Substitutions in a Minibinder for a ParB Family Protein

The target is a ParB/RepB/Spo0J family partition protein from Desulfobacula sp.

Target sequence: MPLTDHKNHPYSFCRIDIDKIDPSSFQSRRYFDENSLRELGASIAADGLIEPIILRPQKNGRFELIAGERRLRAVREYTDMDDIQAKIVEVDDLKARRISNSENILRQDLSAIESIEATIKIIDVEMGKEPGYLTVGKTPLERVHKILSKLDSIRRSRERGSVVLETENDLSNKYVGQLESIFKNLPKPLKWQSFLLHDLVLLTDIPSKVQKASVKHSLNKAQTKALAQLEQVSDKVFHDVTRKNYIPQTPSWFSII

Starting binder sequence: SLDEEKLKKILAEIEKIYEEFIEWMKSIEDSGNSPETQREETEEFKDKLLDALVKLIKVLDGQ

Structure prediction before any mutation:
């Protein structure tokens, strides 16, 4: 009997020849640190692959990678293995994209930043079914942020009793129901207002350097916000020393707890 | 749980990074270095401090 996944998708476990695996047609190729891949390859060679990669069948006995790019590259580049443990799922393009992004969201070693980025990709794909959505912005983050920010502005205007323009009502009618459905069906369900106010701010409101450190060290949301506060104090100290206005100050990092 | 030995070590590491930056700034106070070189070295010290601040946060969280 076939095994089932968390959405009751049938799947099978196989070892698949790495030469028969094609890259994802719907994911951008990711950059991976060479030393990190080498370490992963050594771990896989010594202990085996604990979590199989996820593939879907293609024509001519080939497979398309759905999830596990880092593991596949580690095996190809830093092991002598000819095949790899895989979970085979039979899904269309839309479901394959959703599985890939949902798997990223559910990983426990995922930083808050990476989880939010994966959530944005799911929302952006679903919203892309609406005519004109792709013209809202150049990136998934820009499009999702603009739509949610505008809907929040409209909601606040209604709460204040302010006049809401007919064009604003049309925008709300076009997107609110779809967004509520999308967010209800996320791997970690939440309200779109909460996502805007508490999650997206980590990508829009804190420095890129802090975001990168958060990813590098797999920080959660609270830790990332704390790091941003400490970095702001640190930058002031470096600025003051550079200008020869140095007054030694101990940052109040104890106040974080 | 707060590990006081880890905390003491990381605070000393942070203090040392600030001291090294101050000494480096004193050593280049004559006008021999370009503004671009000063910016690059300052960013290296900031990066080093950022990594130490992550360690501090993890110690405070009991990690």
């Amino acid at each position: 009997m076939p095994l089932t996944d968390h959405k009751n998708h049938p799947y099978s476990f196989c070892r698949i020849d790495i030469d028969k695996i094609d890259p994802s047609s719907f994911q951008s190729r990711r950059y991976f640190d060479e030393n990190s891949l080498r370490e992963l390859g050594a771990s896989i060679a010594a202990d085996g692959l604990i979590e199989p990669i996820i593939l879907r069948p293609q024509k001519n006995g080939r497979f398309e990678l759905i999830a596990g790019e880092r593991r596949l590259r580690a095996v190809r580049e830093y092991t002598d293995m000819d095949d790899i443990q895989a979970k085979i799922v039979e899904v269309d393009d839309l479901k394959a994209r959703r599985i890939s992004n949902s798997e990223n969201i559910l990983r426990q070693d995922l930083s808050a930043i990476e989880s939010i980025e994966a959530t944005i990709k799911i929302i952006d794909v679903e919203m892309g079914k609406e005519p004109g959505y792709l013209t809202v912005g150049k990136t998934p983050l820009e499009r999702v942020h603009k739509i949610l920010s505008k809907l929040d502005s409209i909601r606040r205007s209604r709460e204040r009793g302010s006049v809401v323009l007919e064009t604003e009502n049309d925008l709300s009618n076009k997107y609110v129901g779809q967004l509520e459905s999308i967010f209800k069906n996320l791997p970690k369900p939440l309200k779109w207002q909460s996502f805007l106010l508490h999650d997206l701010v980590l990508l829009t409101d804190i420095p890129s350097k802090v975001q990168k450190a958060s990813v590098k060290h797999s920080l959660n949301k609270a830790q990332t916000k704390a790091l941003a506060q400490l970095e702001q104090v640190s930058d002031k100290v470096f600025h003051d020393v550079t200008r020869k206005n140095y007054i030694p100050q101990t940052p109040s990092w104890f106040s974080i707890i | 749980s707060l590990d006081e030995e880890k905390l003491k070590k990381i605070l000393a590491e942070i203090e040392k990074i600030y001291e090294e930056f101050i000494e480096w700034m004193k050593s280049i106070e004559d006008s021999g270095n370009s503004p671009e070189t000063q910016r690059e070295e300052t960013e290296e010290f900031k990066d080093k401090l950022l990594d130490a601040l992550v360690k501090l946060i993890k110690v405070l969280d009991g990690q």

None of these binders has been made or assayed; all structures and effects on binding are predictions.

The first variant carries L53F, in the binder's second helix, where Leu53 rests against the target's Leu230. Predicted affinity increases greatly. Phe53 keeps that contact and also reaches the target's Ser234 and Trp253, so the larger ring probably fills space that leucine leaves empty. This variant becomes the working design.

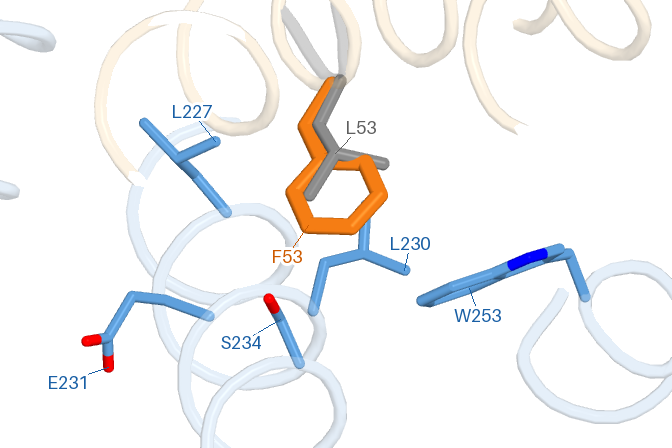
L53F near the target's Leu230, Ser234 and Trp253, with the old side chain in gray, the new one in orange and target residues in blue. Here and below, any dashes link polar atoms that lie close in one sampled model; the text goes by what most predictions agree on, which may be fewer bonds.

In the same helix, D51E replaces an aspartate that only grazes the target's His217 in the working design. The modelled interaction gets stronger. Glu51 lies against His217, hydrogen bonds to it and forms a salt bridge with the target's Lys216. The charge is unchanged, so the gain likely comes from the reach of one extra methylene group. The substitution is kept.

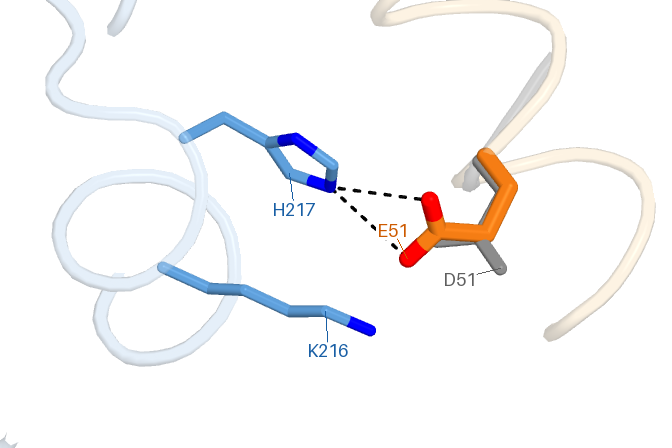
D51E beside the target's Lys216 and His217.

The substitution E29R reverses a charge in the binder's first helix, where Glu29 has no consistent partner in the working design. Computed binding stays about the same. Arg29 touches and hydrogen bonds to the target's Asn245, and the binder's Tyr18 gains a hydrogen bond to the backbone of the target's Pro248. Such bonds may do little more than replace bonds to water. Glu29 stays.

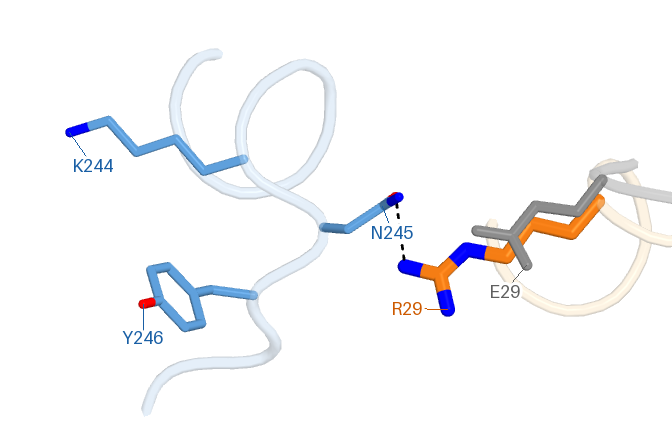
E29R with the target's Lys244, Asn245 and Tyr246.

Also in the first helix, Y18F removes the hydroxyl from a tyrosine that leans on the target's Val237. This change is expected to help. Phe18 contacts both Val237 and the target's Phe238, suggesting that a wholly nonpolar ring settles more easily against these hydrophobic side chains. The working design now carries L53F, D51E and Y18F.

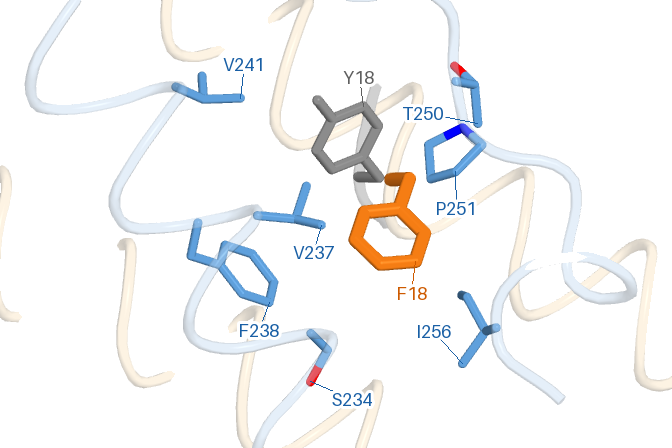
Y18F among target residues including Val237, Phe238 and Val241.

One helical turn along, F21V shrinks a binder side chain that sits against the target's Phe238 and Val241. Computed binding goes down sharply. Val21 reaches only Phe238, and the binder's Phe18 loses touch with that ring, although its Met25 and Thr42 now meet it. Valine seems too small to cover this patch, and the shifted contacts apparently cannot compensate. Phe21 is retained.

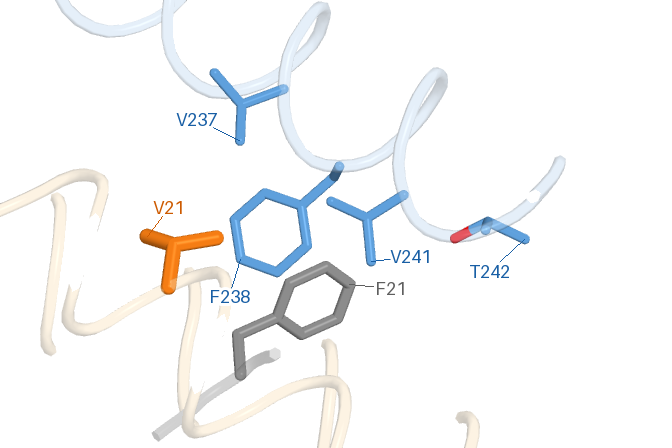
F21V facing the target's Val237, Phe238, Val241 and Thr242.

The next variant, L50F, alters a second-helix leucine surrounded by the target's Lys209, Ala213, Leu227 and Glu231. The modelled interaction gets much weaker. Phe50 keeps these neighbors and adds the target's Val210, but the binder's Glu43 loses its salt bridge to Lys209, and Glu51 loses its bonds to the target's Lys216 and His217. The rigid ring may wedge the surfaces apart, gaining a local contact at the expense of nearby polar pairs. Leu50 stays.

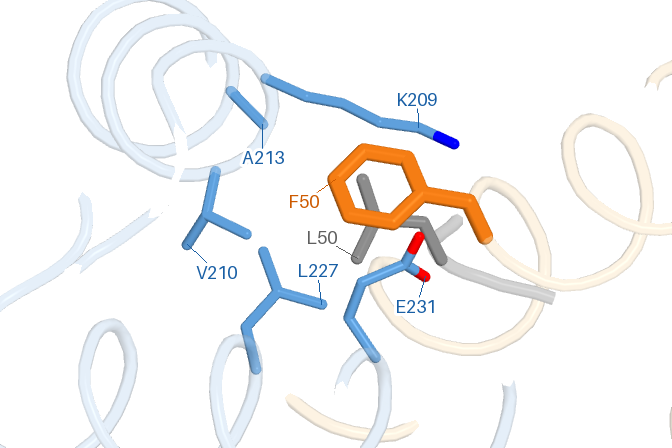
L50F amid the target's Lys209, Val210, Ala213, Leu227 and Glu231.

E29R now comes up again, with Phe18 in place and the binder's Glu29 still lacking a stable contact. Predicted affinity is essentially unchanged. This time Arg29 hydrogen bonds to the target's backbone at Val241 and Arg243, while the binder's Lys26 meets the target's Pro248. The change of partners suggests that arginine has no strongly preferred site here, and it is not adopted.

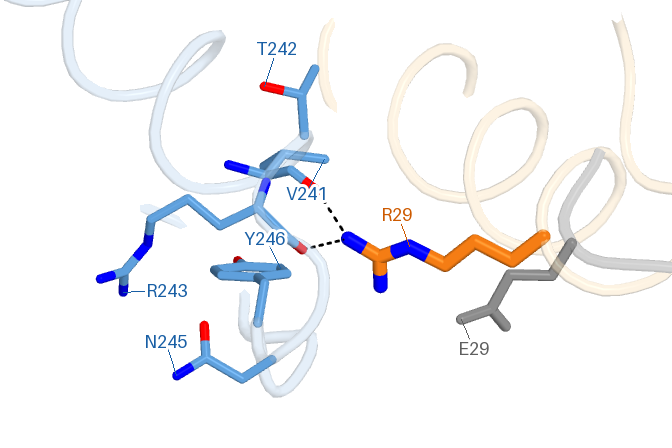
E29R near target residues including Val241, Arg243 and Asn245.

With F53R, arginine replaces the binder ring that lies against the target's Leu230 and Ser234. Predicted affinity decreases steeply. The binder can no longer be placed reliably on the target, so its new contacts are unknown. A likely cause is the cost of burying a charge against leucine, together with loss of the ring's packing. The working design keeps Phe53.

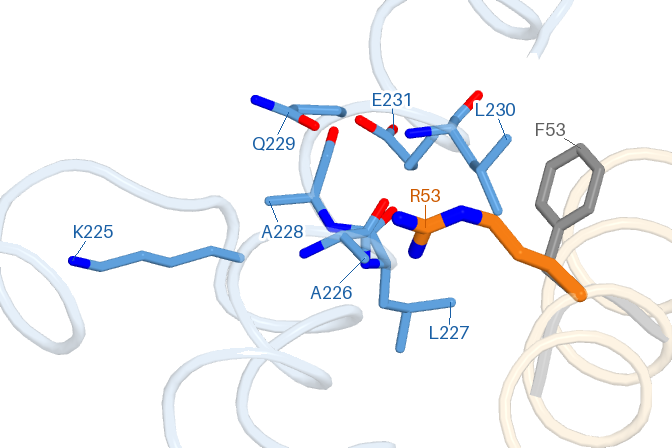
F53R laid onto the working design's pose, near the target's Leu227, Leu230 and Glu231.

One turn further, I57E changes a binder isoleucine nestled among the target's Gln223, Ala226, Leu227 and Leu230. The substitution is expected to hurt badly. No dependable bound arrangement emerges. These neighbors are mostly nonpolar, and a carboxylate would presumably shed water there without finding a countercharge. Ile57 remains.

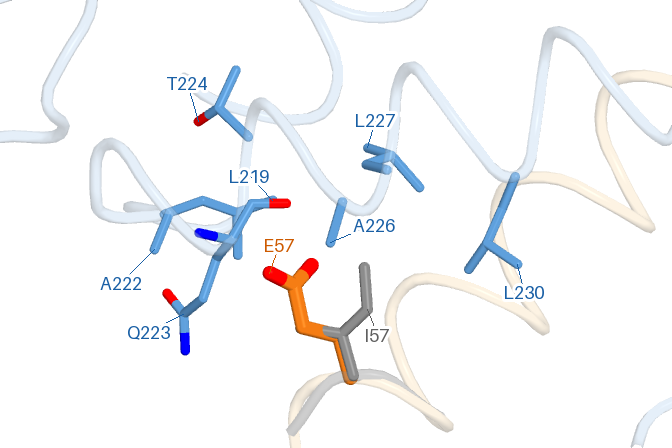
I57E superimposed on the working design's pose, with the target's Gln223, Ala226, Leu227 and Leu230.

Back in the first helix, K26M replaces a lysine that touches the target's Ile247. The modelled interaction is about as strong as before. Met26 makes no persistent target contact, while the binder's Leu50 picks up the target's Val210. The lysine's contact with this loop residue therefore appears to contribute little. The variant is set aside.

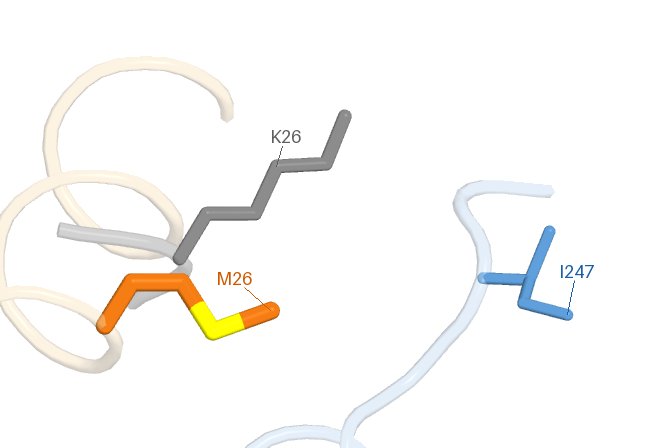
K26M and the target's Ile247.

The substitution E29I puts a branched, nonpolar side chain in place of the binder's unpartnered Glu29. Computed binding hardly moves. Ile29 only brushes the target's Asn245. Since acidic, basic and hydrophobic residues fare alike, this position probably lies at the fringe of the interface. Glu29 is left in place.

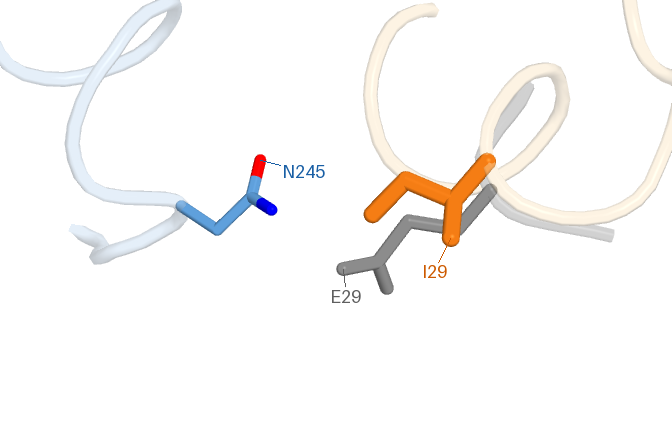
E29I next to the target's Asn245.

In the second helix, K46V replaces a lysine that forms a salt bridge with the target's Asp235 and lies against its Phe238. There is a large decrease in predicted affinity. Val46 touches Phe238 and the target's Lys209 but cannot pair with Asp235. The binder's Glu43 also loses its bridge to Lys209, and Leu50 parts from the target's Ala213. These losses seem to outweigh new contacts from the binder's Phe53 and Val54 to the target's Leu227 and Leu219, respectively. Lys46 is kept.

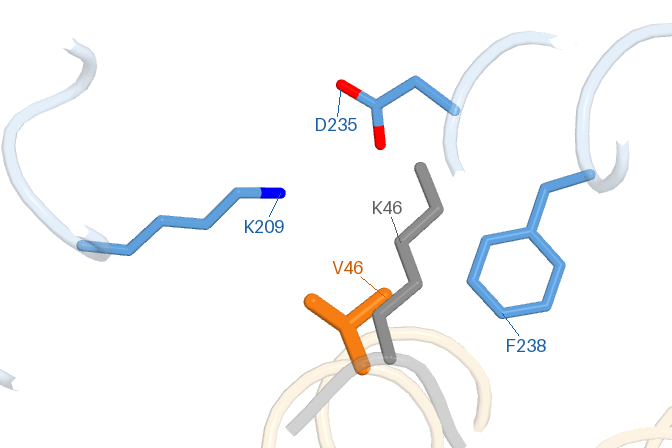
K46V with the target's Lys209, Asp235 and Phe238.

L50M returns to the binder leucine enclosed by the target's Lys209, Ala213, Leu227 and Glu231. It is expected to make little difference. Met50 has the same neighbors as Phe50 in the earlier variant, including the target's Val210, yet the nearby salt bridges survive, and the binder's Phe53 gains contact with Leu227. A flexible chain can probably adapt to a space that strains around a ring. With no clear gain, the working design retains leucine.

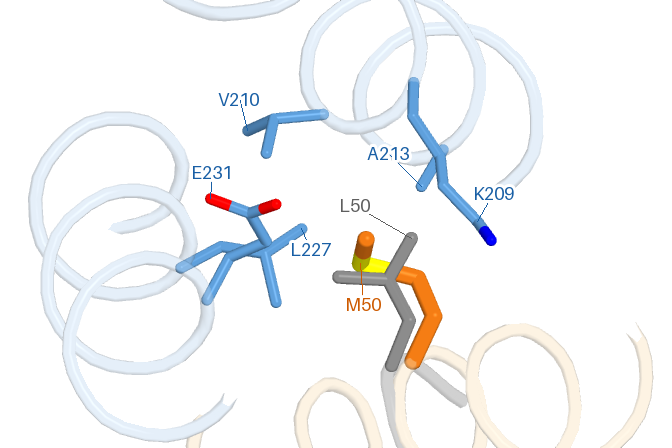
L50M within reach of the target's Lys209, Val210, Ala213, Leu227 and Glu231.

At the same site, L50K offers a lysine to the target residues around Leu50. Computed binding goes far down, and no trustworthy placement of the binder is found. Lysine is flexible like methionine, so its charge is the likelier problem: it would sit near the target's nonpolar Ala213 and Leu227 and positive Lys209, and Glu231 apparently cannot offset this. The substitution is dropped.

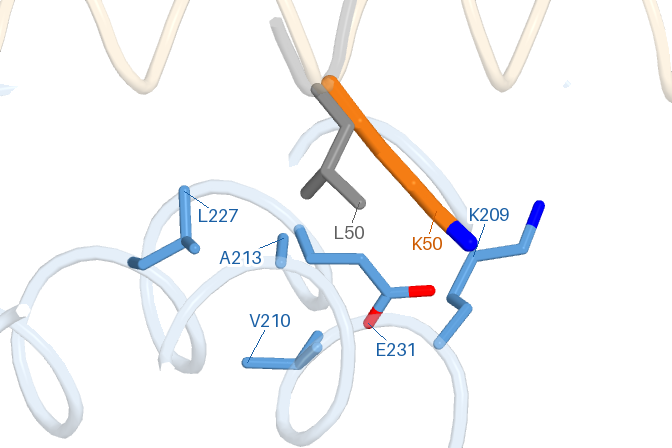
L50K overlaid on the working design's pose, among the target's Lys209, Ala213, Leu227 and Glu231.

The variant I57T places a smaller, polar residue where the binder's Ile57 meets the target's Gln223, Ala226, Leu227 and Leu230. The modelled interaction becomes far weaker. Thr57 keeps the other neighbors but loses Leu230, and the binder's Leu50 loses the target's Glu231. The binder's Leu56, Lys58 and Asp61 gain contacts with the target's Leu230, Leu219 and Asn220, respectively, without rescuing the result. Together with I57E, this suggests that the site needs hydrophobic bulk. Ile57 stays.

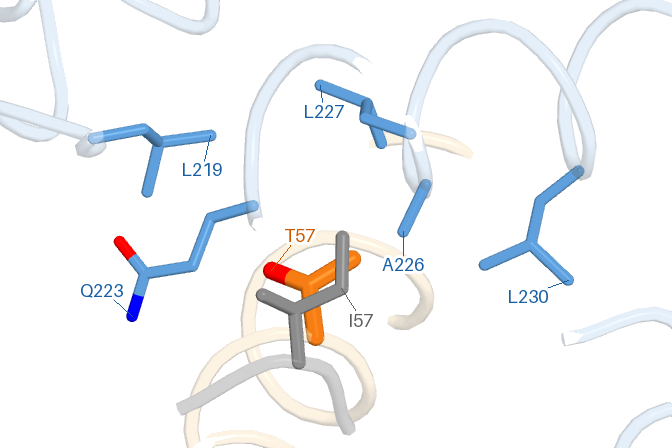
I57T beside the target's Leu219, Gln223, Ala226, Leu227 and Leu230.

Next door, L56I exchanges a binder leucine touching the target's Ile257 for its isomer. Predicted affinity decreases greatly. Ile56 still touches Ile257, and the binder's Leu50 adds the target's Val210, so the contacts do not explain the loss. Branching close to the backbone may suit the helix less well, but that is conjecture. Leu56 is retained.

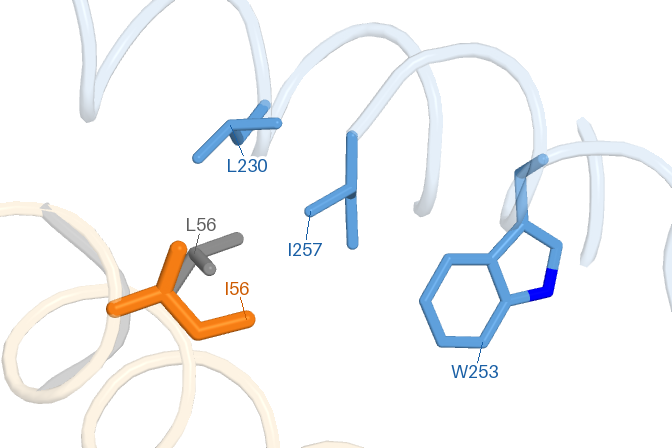
L56I with the target's Leu230, Trp253 and Ile257.

In the first helix, E19M replaces a glutamate with no lasting target contact. Computed binding remains about level. Met19 finds no regular partner either, which probably explains the indifference, and it is not carried forward.

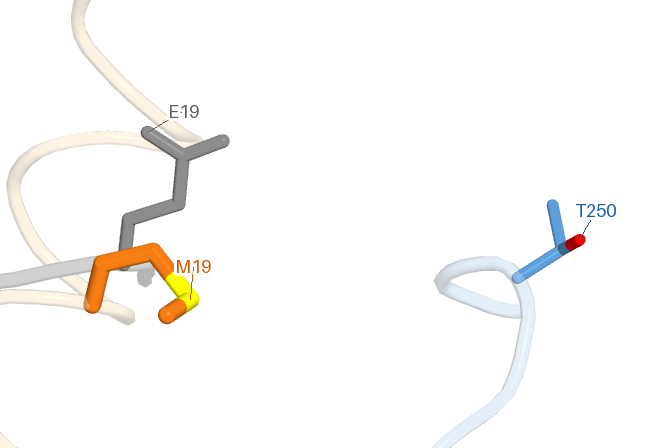
E19M and the target's Thr250.

The best design overall combines L53F, D51E and Y18F. Its predicted binding is far stronger than that of the starting binder, and its interface is modelled with confidence.

Final binder sequence: SLDEEKLKKILAEIEKIFEEFIEWMKSIEDSGNSPETQREETEEFKDKLLEAFVKLIKVLDGQ

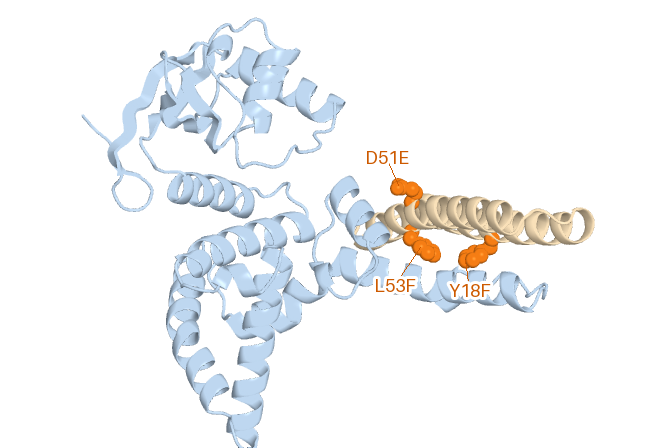
The final complex, with the target in pale blue, the binder in pale orange and the side chains changed by Y18F, D51E and L53F as orange spheres.

For this target, the predictions favor a closely fitted hydrophobic face spread over both binder helices. Around the target's Leu227 and Leu230, they favor phenylalanine at binder position 53, isoleucine at 57, and leucine or methionine at 50, with leucine preferred to isoleucine at 56. Over the target's Val237, Phe238 and Val241, they favor phenylalanine at binder positions 18 and 21. Long charged side chains suit the borders of this face, where the binder's Glu51, Lys46 and Glu43 pair with the target's Lys216, Asp235 and Lys209, respectively.

The predictions argue against the charged residues tried at binder positions 50, 53 and 57, against a ring at 50, and against smaller side chains at 21, 46 and 57. The substitutions tried at 19, 26 and 29 offer little. Added bulk is expected to help where the target has room for it and the surrounding salt bridges stay intact.